Substitutions in a minibinder against the bacterial regulator ArsR

The target is the arsenic resistance transcriptional regulator ArsR, from bacteria.

Target sequence: MKKQEAVSMFDALASELRLDIVKLLVRFGEDGLVAGEIGSQLNIPPTNLSFHLKALAHSGLIYAEQEGRFQRYRANTSALMGLVDYLMEECCAQQTKLKTNACEPSRQKL

Starting design: MEEILRQLSPESRRRAKRAIERADPGEELGAIIYDVAISLNRADRRIIERLFDDYPMSEEDLQEMIRLLRELGQ

Backbone model:
Amino acid sequence: MKKQEAVSMFDALASELRLDIVKLLVRFGEDGLVAGEIGSQLNIPPTNLSFHLKALAHSGLIYAEQEGRFQRYRANTSALMGLVDYLMEECCAQQTKLKTNACEPSRQKL
Amino acid sequence: MEEILRQLSPESRRRAKRAIERADPGEELGAIIYDVAISLNRADRRIIERLFDDYPMSEEDLQEMIRLLRELGQ
């Protein structure tokens, strides 16, 4: 992960509403949610939601998959874990040989 | 809304108008405004983003924002 990619992700997360969206999609896992369901659960007008969904998708924190006439959104848990790993990559360098998961084991693909 | 948008720099106003002119007519209004915001400098992008964070805007409000951005960019 590049530094600019990490900055883009943090910029997208710097919103209470976008944090709520990401956490909601993490909770729904593989099932994801269509935009209408996200808006209904978080009480967000559909046109406002499209701004936020585009911001999150542009950062790579969520992704959409076409499902008929609707797009289904899912959290990109690999990107989220990649961001954590980026921050922690030097975590145990002083204590152990350089293992990226030495301080916090990462799950393989979520 | 208009008072907040008048805080945009003259360069940002021109960029916003161009971004709106390039928008796909079938694109959602919120998505169009995101494309506007990302085309601006960081300070002016924050101005747009705060409108979406602070106000639940109707479709009519977003149409008005687009109209204002076109006018300010002239």
């Amino acid at each position: 992960m590049k530094k600019q990619e990490a900055v883009s992700m943090f910029d997208a997360l710097a919103s209470e509403l976008r944090l709520d969206i990401v956490k909601l999609l993490v909770r729904f896992g593989e099932d994801g949610l269509v935009a209408g369901e996200i808006g209904s659960q978080l009480n967000i007008p559909p046109t406002n939601l499209s701004f936020h969904l585009k911001a999150l998708a542009h950062s790579g924190l969520i992704y959409a998959e076409q499902e008929g006439r609707f797009q289904r959104y899912r959290a990109n848990t690999s990107a989220l874990m990649g961001l954590v790993d980026y921050l922690m990559e030097e975590c145990c360098a002083q204590q152990t040989k350089l293992k990226t998961n030495a301080c916090e084991p990462s799950r393989q693909k979520l | 809304m208009e008072e907040i948008l008048r805080q945009l720099s003259p360069e940002s106003r021109r960029r916003a108008k161009r971004a709106i002119e390039r928008a796909d007519p079938g694109e959602e209004l919120g998505a169009i405004i995101y494309d506007v915001a990302i085309s601006l400098n960081r300070a002016d992008r924050r101005i747009i983003e705060r409108l979406f964070d602070d106000y639940p805007m109707s479709e009519e409000d977003l149409q008005e924002m687009i109209r204002l951005l076109r006018e300010l960019g002239q």

The structures and the outcomes described here are all computed predictions; no assay was run, so whether any of these designs really binds is unknown.

The first candidate carried three substitutions in the starting design: D to Q at position 35, R to A at position 45 and M to Y at position 57. It was a far poorer predicted binder, and the starting design remained the incumbent. In that design the binder's D35, on helix 3, formed a salt bridge with the target's K54. R45, on helix 4, only grazed the target's D11, and M57, in a loop, gave a backbone hydrogen bond to the target's N48. The new complex could not be placed with confidence, so its contacts cannot be read. Losing charge at positions 35 and 45 may have hurt, but nothing here separates the three changes.

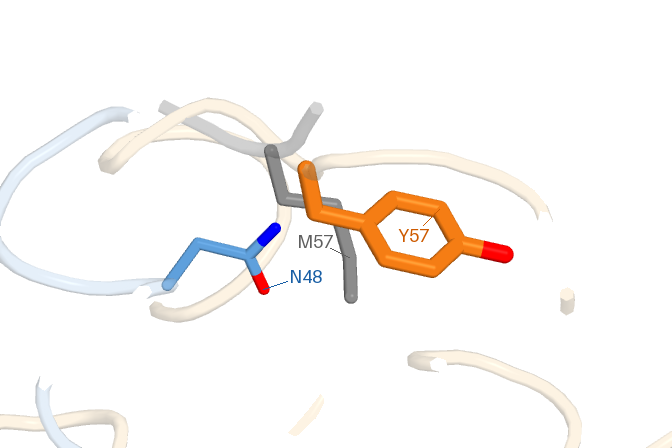
Close-up of M to Y at position 57, with the old side chain in gray, the new one in orange and the target's N48 in blue. Each close-up shows one of several predicted models, with close polar atoms joined by dashes; the text counts only contacts that most of the models share.

The next candidate made one change to the starting design, Y to F at position 34 on helix 3. It came out ahead in the prediction and became the incumbent. Y34 had packed against the target's F51, K54, A55 and H58, and F34 kept all four contacts. The likely reading is that the aromatic ring does the work here and the hydroxyl is not needed. Elsewhere, the binder's F52 gained backbone hydrogen bonds to the target's N48 and H52, while R46 lost its salt bridge with the target's D11.

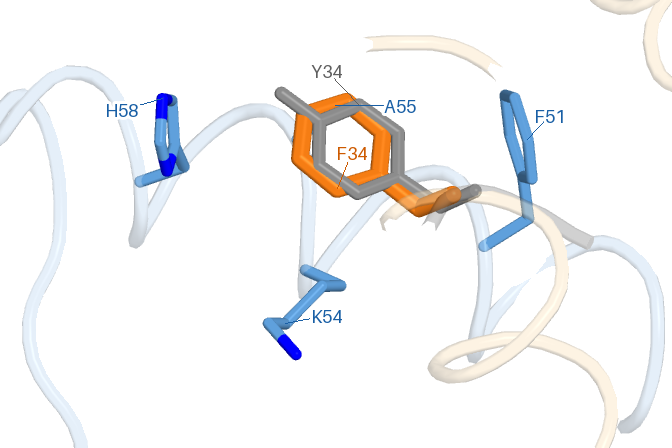
Close-up of Y to F at position 34, with the target's F51, K54, A55 and H58.

Into that incumbent went F to I at position 52, on helix 4. This was a poorer predicted binder, and F52 stayed. The phenylalanine had packed on the target's N48 and F51, with its backbone hydrogen-bonded to N48 and H52. Isoleucine kept the packing on F51 and the backbone bond to N48, but lost the packing on N48 and the bond to H52. Since isoleucine is also hydrophobic, the loss probably reflects the missing aromatic ring rather than any change in polarity.

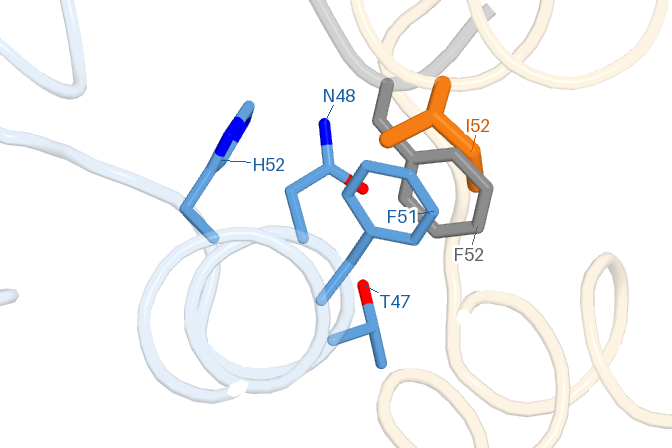
Close-up of F to I at position 52, with the target's T47, N48, F51 and H52.

Two substitutions then came together: A to E at position 31 on helix 3, and E to D at position 49 on helix 4. The pair was a better predicted binder and was carried forward. E31 packed on the target's K54, as A31 had. D49 kept the salt bridge that E49 had made with the target's R18, but gave up packing on F51. Acidic side chains near a lysine and an arginine are a plausible source of the gain, although E27 and D35 of the binder both lost their salt bridges with K54. The two changes were not tested apart.

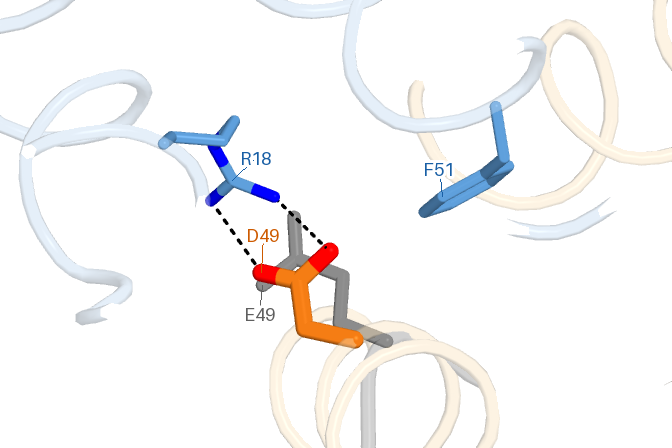
Close-up of E to D at position 49, with the target's R18 and F51.

The following candidate took the incumbent and changed G to S at position 30 on helix 3, and R to K at position 46 on helix 4. It was predicted to bind about as well, so the incumbent was kept. S30 gained a hydrogen bond to the target's S50, where G30 had only grazed K54. K46 reached the backbone of the target's A14, where R46 had held no steady contact, but it also sat close to the positively charged R18. That repulsion may have offset the new hydrogen bonds.

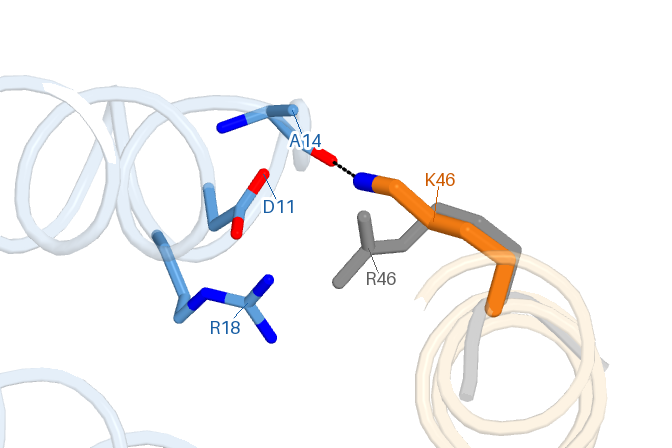
Close-up of R to K at position 46, with the target's D11, A14 and R18.

Three substitutions followed in one candidate: R to V at position 42 and D to Y at position 49, both on helix 4, and Y to K at position 55 in the loop after it. It came out behind in the prediction and was dropped. R42 had formed a salt bridge with the target's D11, which V42 hardly touched. D49 had paired with the target's R18, whereas Y49 packed on D11, F51 and A55 instead. K55 lost the backbone hydrogen bond that Y55 had made to N48. The binder also shifted on the target, and the loss of two charge pairs is a reasonable suspect, though not a proven one.

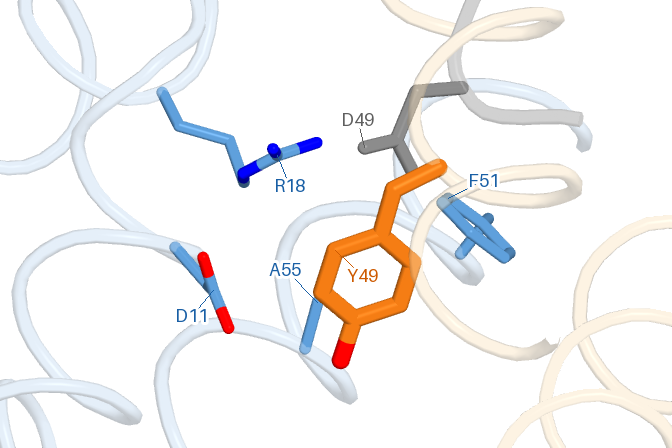
Close-up of D to Y at position 49, with the target's D11, R18, F51 and A55.

Position 42 was then changed alone in the incumbent, R to Q. The candidate was level with the incumbent in the prediction and did not replace it. Q42 still packed on the target's D11 and made a hydrogen bond to it in place of the salt bridge. A polar side chain appears to be an adequate stand-in for the charged one at this spot.

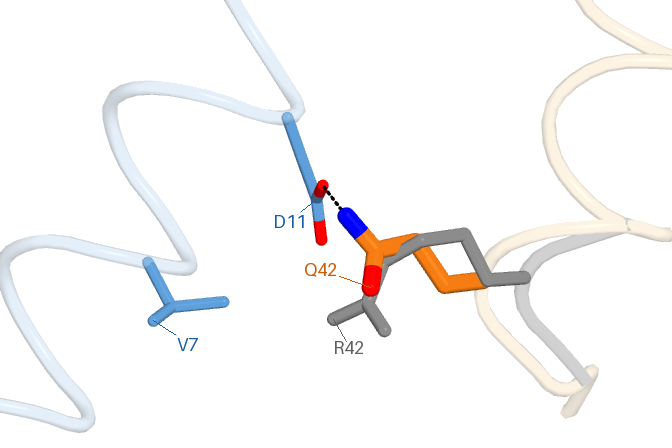
Close-up of R to Q at position 42, with the target's V7 and D11.

Another candidate combined R to I at position 45 on helix 4 with M to E at position 57 in the loop. It was a far poorer predicted binder, and the incumbent stood. R45 had formed a salt bridge with the target's D11. M57 had packed on T47 and N48, with a backbone hydrogen bond to N48. As with the first candidate, no trustworthy placement came out, so the new contacts are unknown. A charged glutamate seems a poor replacement for a hydrophobic methionine, but the arginine was lost at the same time and the two effects cannot be separated.

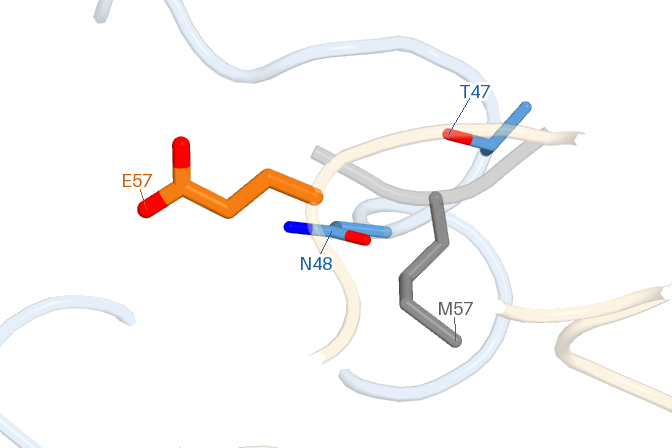
Close-up of M to E at position 57, with the target's T47 and N48.

Next came I to L at position 20 on helix 2, together with D to E at position 53 near the end of helix 4. This candidate was the better predicted binder and became the incumbent. Position 20 had no steady contact with the target before or after. D53 had hydrogen-bonded to the target's S15 and H52. E53 kept the bond to S15, packed on S15 and L17, and added hydrogen bonds to the backbone of E16 and L17, despite lying near E16's like charge. The longer acid's extra reach probably helped, but the change at position 20 may have contributed. The binder's E27 and D35 also regained their salt bridges with K54.

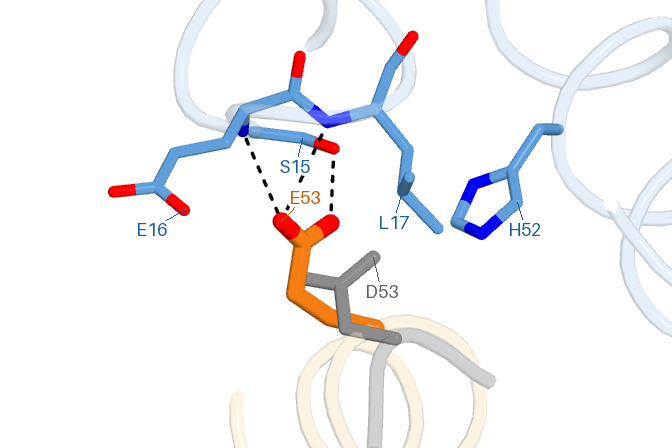
Close-up of D to E at position 53, with the target's S15, E16, L17 and H52.

A single substitution in this new incumbent, E to D at position 28, lay in the loop before helix 3. The prediction put it about even, and E28 was retained. E28 had packed on the target's S50, while D28 made a hydrogen bond to the same residue. The shorter acid seems to have traded one modest contact for another.

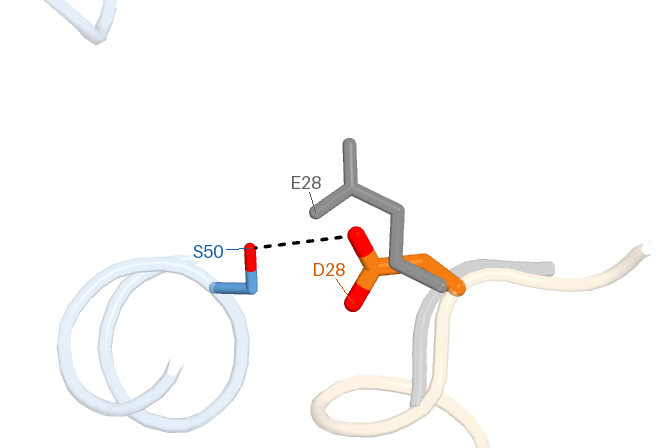
Close-up of E to D at position 28, with the target's S50.

Then R to W at position 42 on helix 4 was paired with E to N at position 59 on helix 5. The candidate was again predicted to be about equal, and the incumbent stayed. W42 lost the salt bridge with the target's D11 and hardly touched it, while position 59 grazed T47 before and after. The binder's A37 gained packing on F51, which may have made up for the lost charge pair.

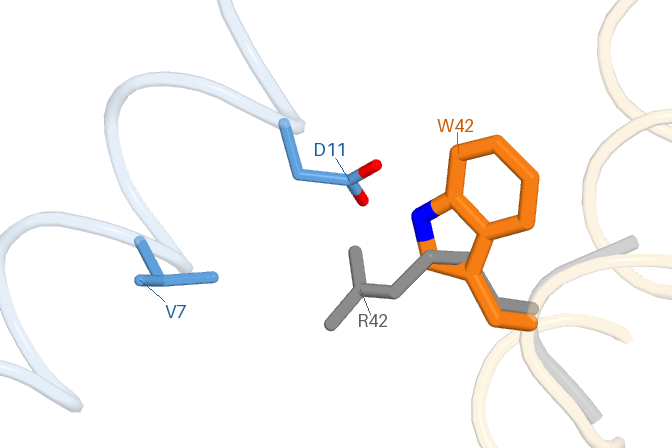
Close-up of R to W at position 42, with the target's V7 and D11.

The next candidate changed E to Y at position 28, G to S at position 30 and E to Q at position 53. It was a poorer predicted binder and went no further. Y28 lost contact with the target's S50, although S30 gained a hydrogen bond to it. Q53 kept its bond to S15 and its packing on L17, but lost the hydrogen bonds to the backbone of E16 and L17. The salt bridges from E27 and D35 to K54 disappeared as well. Q53 is nearly the same size as E53, so the missing charge may matter, but three changes were made at once.

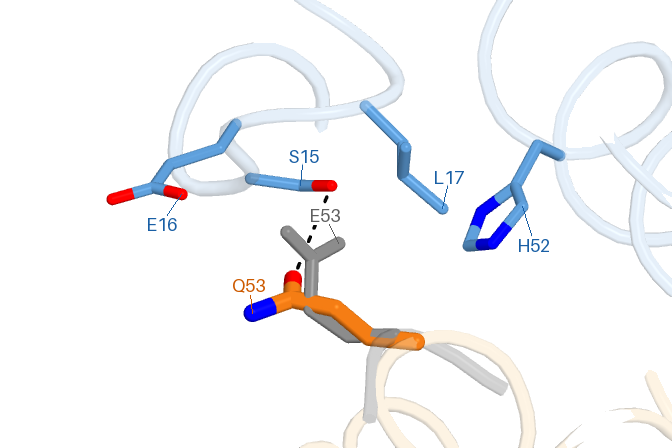
Close-up of E to Q at position 53, with the target's S15, E16, L17 and H52.

Two helix 3 positions changed in the following candidate, E to Q at 31 and I to V at 38. The outcome was about the same as the incumbent's, which was kept. Q31 still packed on the target's K54, and V38 still packed on H58. E27 and D35 lost their salt bridges with K54, but E28 gained one. With several acids close to this lysine, one can perhaps cover for another.

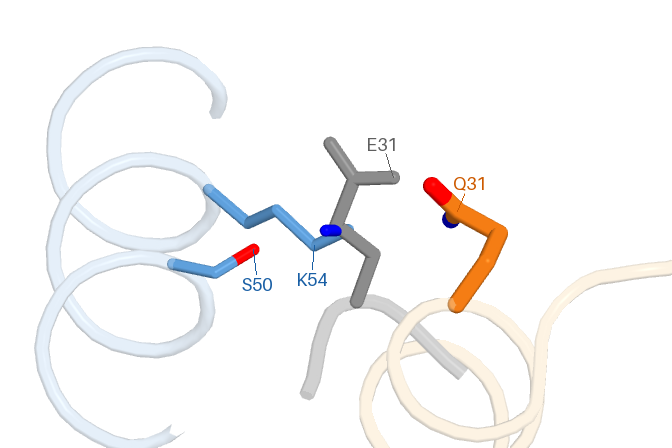
Close-up of E to Q at position 31, with the target's S50 and K54.

On helix 4, R to Y at position 45 was then combined with F to T at position 52. The candidate came out behind in the prediction, and the incumbent was unchanged. Y45 gave up the salt bridge with the target's D11 and only grazed R18 and A55. T52 kept a backbone hydrogen bond to N48 and packing on F51, but lost the packing on N48 and the backbone bond to H52, just as I52 had. The smaller, more polar threonine probably fills this hydrophobic spot poorly, though the change at 45 may share the blame.

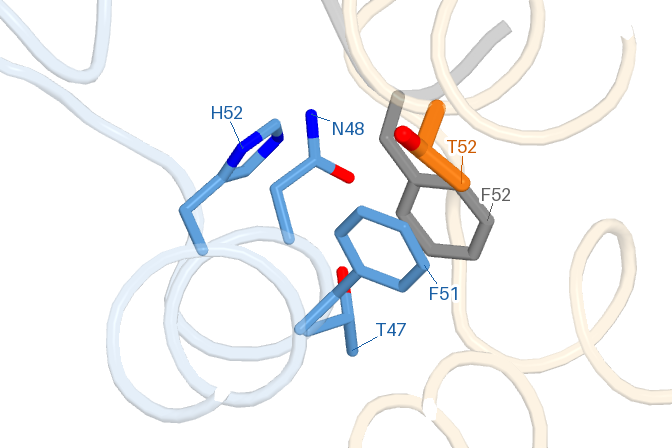
Close-up of F to T at position 52, with the target's T47, N48, F51 and H52.

Three substitutions came next: I to M at position 33 on helix 3, Y to L at position 55 in the loop, and L to V at position 62 on helix 5. Together they made a better predicted binder, which became the incumbent. M33 still packed on the target's F51, V62 still packed on T47, and L55 kept the backbone hydrogen bond to N48. G30 gained a backbone hydrogen bond to S50, and A37 gained packing on F51. All three new side chains are hydrophobic, which suits these contacts, but the contacts do not show which change brought the gain.

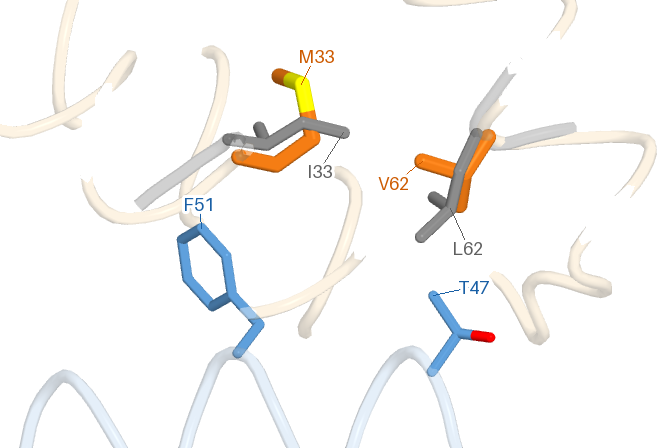
Close-up of I to M at position 33 and L to V at position 62, with the target's T47 and F51.

In this incumbent, F to Q at position 34, L to F at position 51 and E to V at position 53 were tried together. The result was a poorer predicted binder, and it was set aside. Q34 made a hydrogen bond to the backbone of the target's F51 but no longer reached H58. F51 of the binder, like L51 before it, only grazed N48. V53 lost all the hydrogen bonds that E53 had made to S15, E16 and L17, as expected of a side chain that cannot form them. That loss and the missing ring at 34 are both plausible causes.

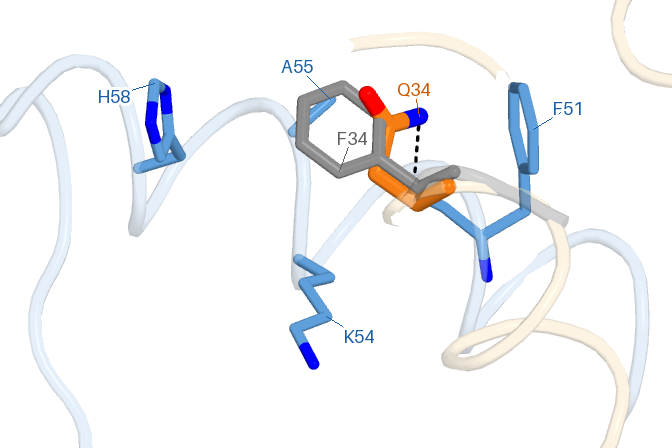
Close-up of F to Q at position 34, with the target's F51, K54, A55 and H58.

Another candidate joined F to Q at position 52 with two loop changes, P to F at position 56 and S to V at position 58. It was a far poorer predicted binder, and the incumbent held. Q52 lost the packing on the target's N48 and the backbone bond to H52, the same pair of losses seen with I52 and T52. F56 packed on L17 and V58 on P45, yet these new hydrophobic contacts did not rescue the candidate. A polar side chain in place of the ring at 52 probably hurt, but the loop changes could have added to the damage.

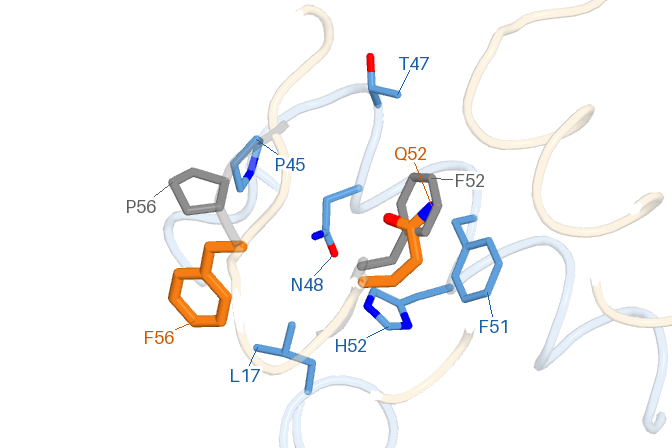
Close-up of F to Q at position 52 and P to F at position 56, with the target's L17, P45, T47, N48, F51 and H52.

The incumbent at this point was the best design overall, and a far better predicted binder than the starting one. It carries I20L, A31E, I33M, Y34F, E49D, D53E, Y55L and L62V.

Final design: MEEILRQLSPESRRRAKRALERADPGEELGEIMFDVAISLNRADRRIIDRLFEDLPMSEEDVQEMIRLLRELGQ

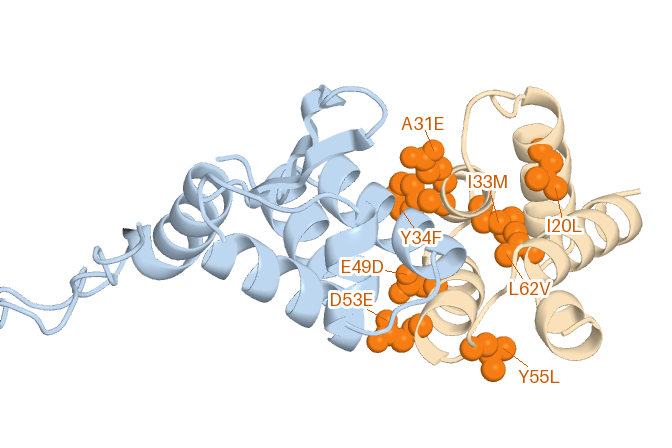
The whole final complex, with the target in pale blue, the binder in pale orange and the side chains that differ from the start as orange spheres.

Taken together, the predictions favor a binder that sets aromatic rings against the target's F51 and its neighbors. Position 52 wants phenylalanine: isoleucine alone was worse, and threonine and glutamine also fell behind, though in company. Position 34 also favors phenylalanine, which beat tyrosine in a clean comparison; glutamine there belonged to a losing combination. Positions 33 and 62 suit hydrophobic side chains, with methionine and valine in the best design.

Position 53 appears to want glutamate, long enough to reach S15 and the backbone of E16 and L17. Aspartate, glutamine and valine all belonged to poorer predicted binders than their glutamate counterparts, but never as the only difference. Aspartate at 49 can pair with the target's R18, and acids at 27, 28, 31 and 35 surround K54. No single salt bridge to K54 looks essential, since these came and went without a consistent effect.

Some positions are forgiving. Arginine at 42 could become glutamine with little predicted change, and glutamate at 28 could become aspartate. The loop at 55 accepted leucine in a winning combination, while lysine there appeared in a losing one.

What to avoid is replacing the ring at 52, and, with less certainty, removing the acid at 53 or the ring at 34. Positions 45 and 57 are best left as arginine and methionine: both candidates that changed them together fell far behind, and a change at 45 with 52 also lost. How much each of the two matters by itself remains untested.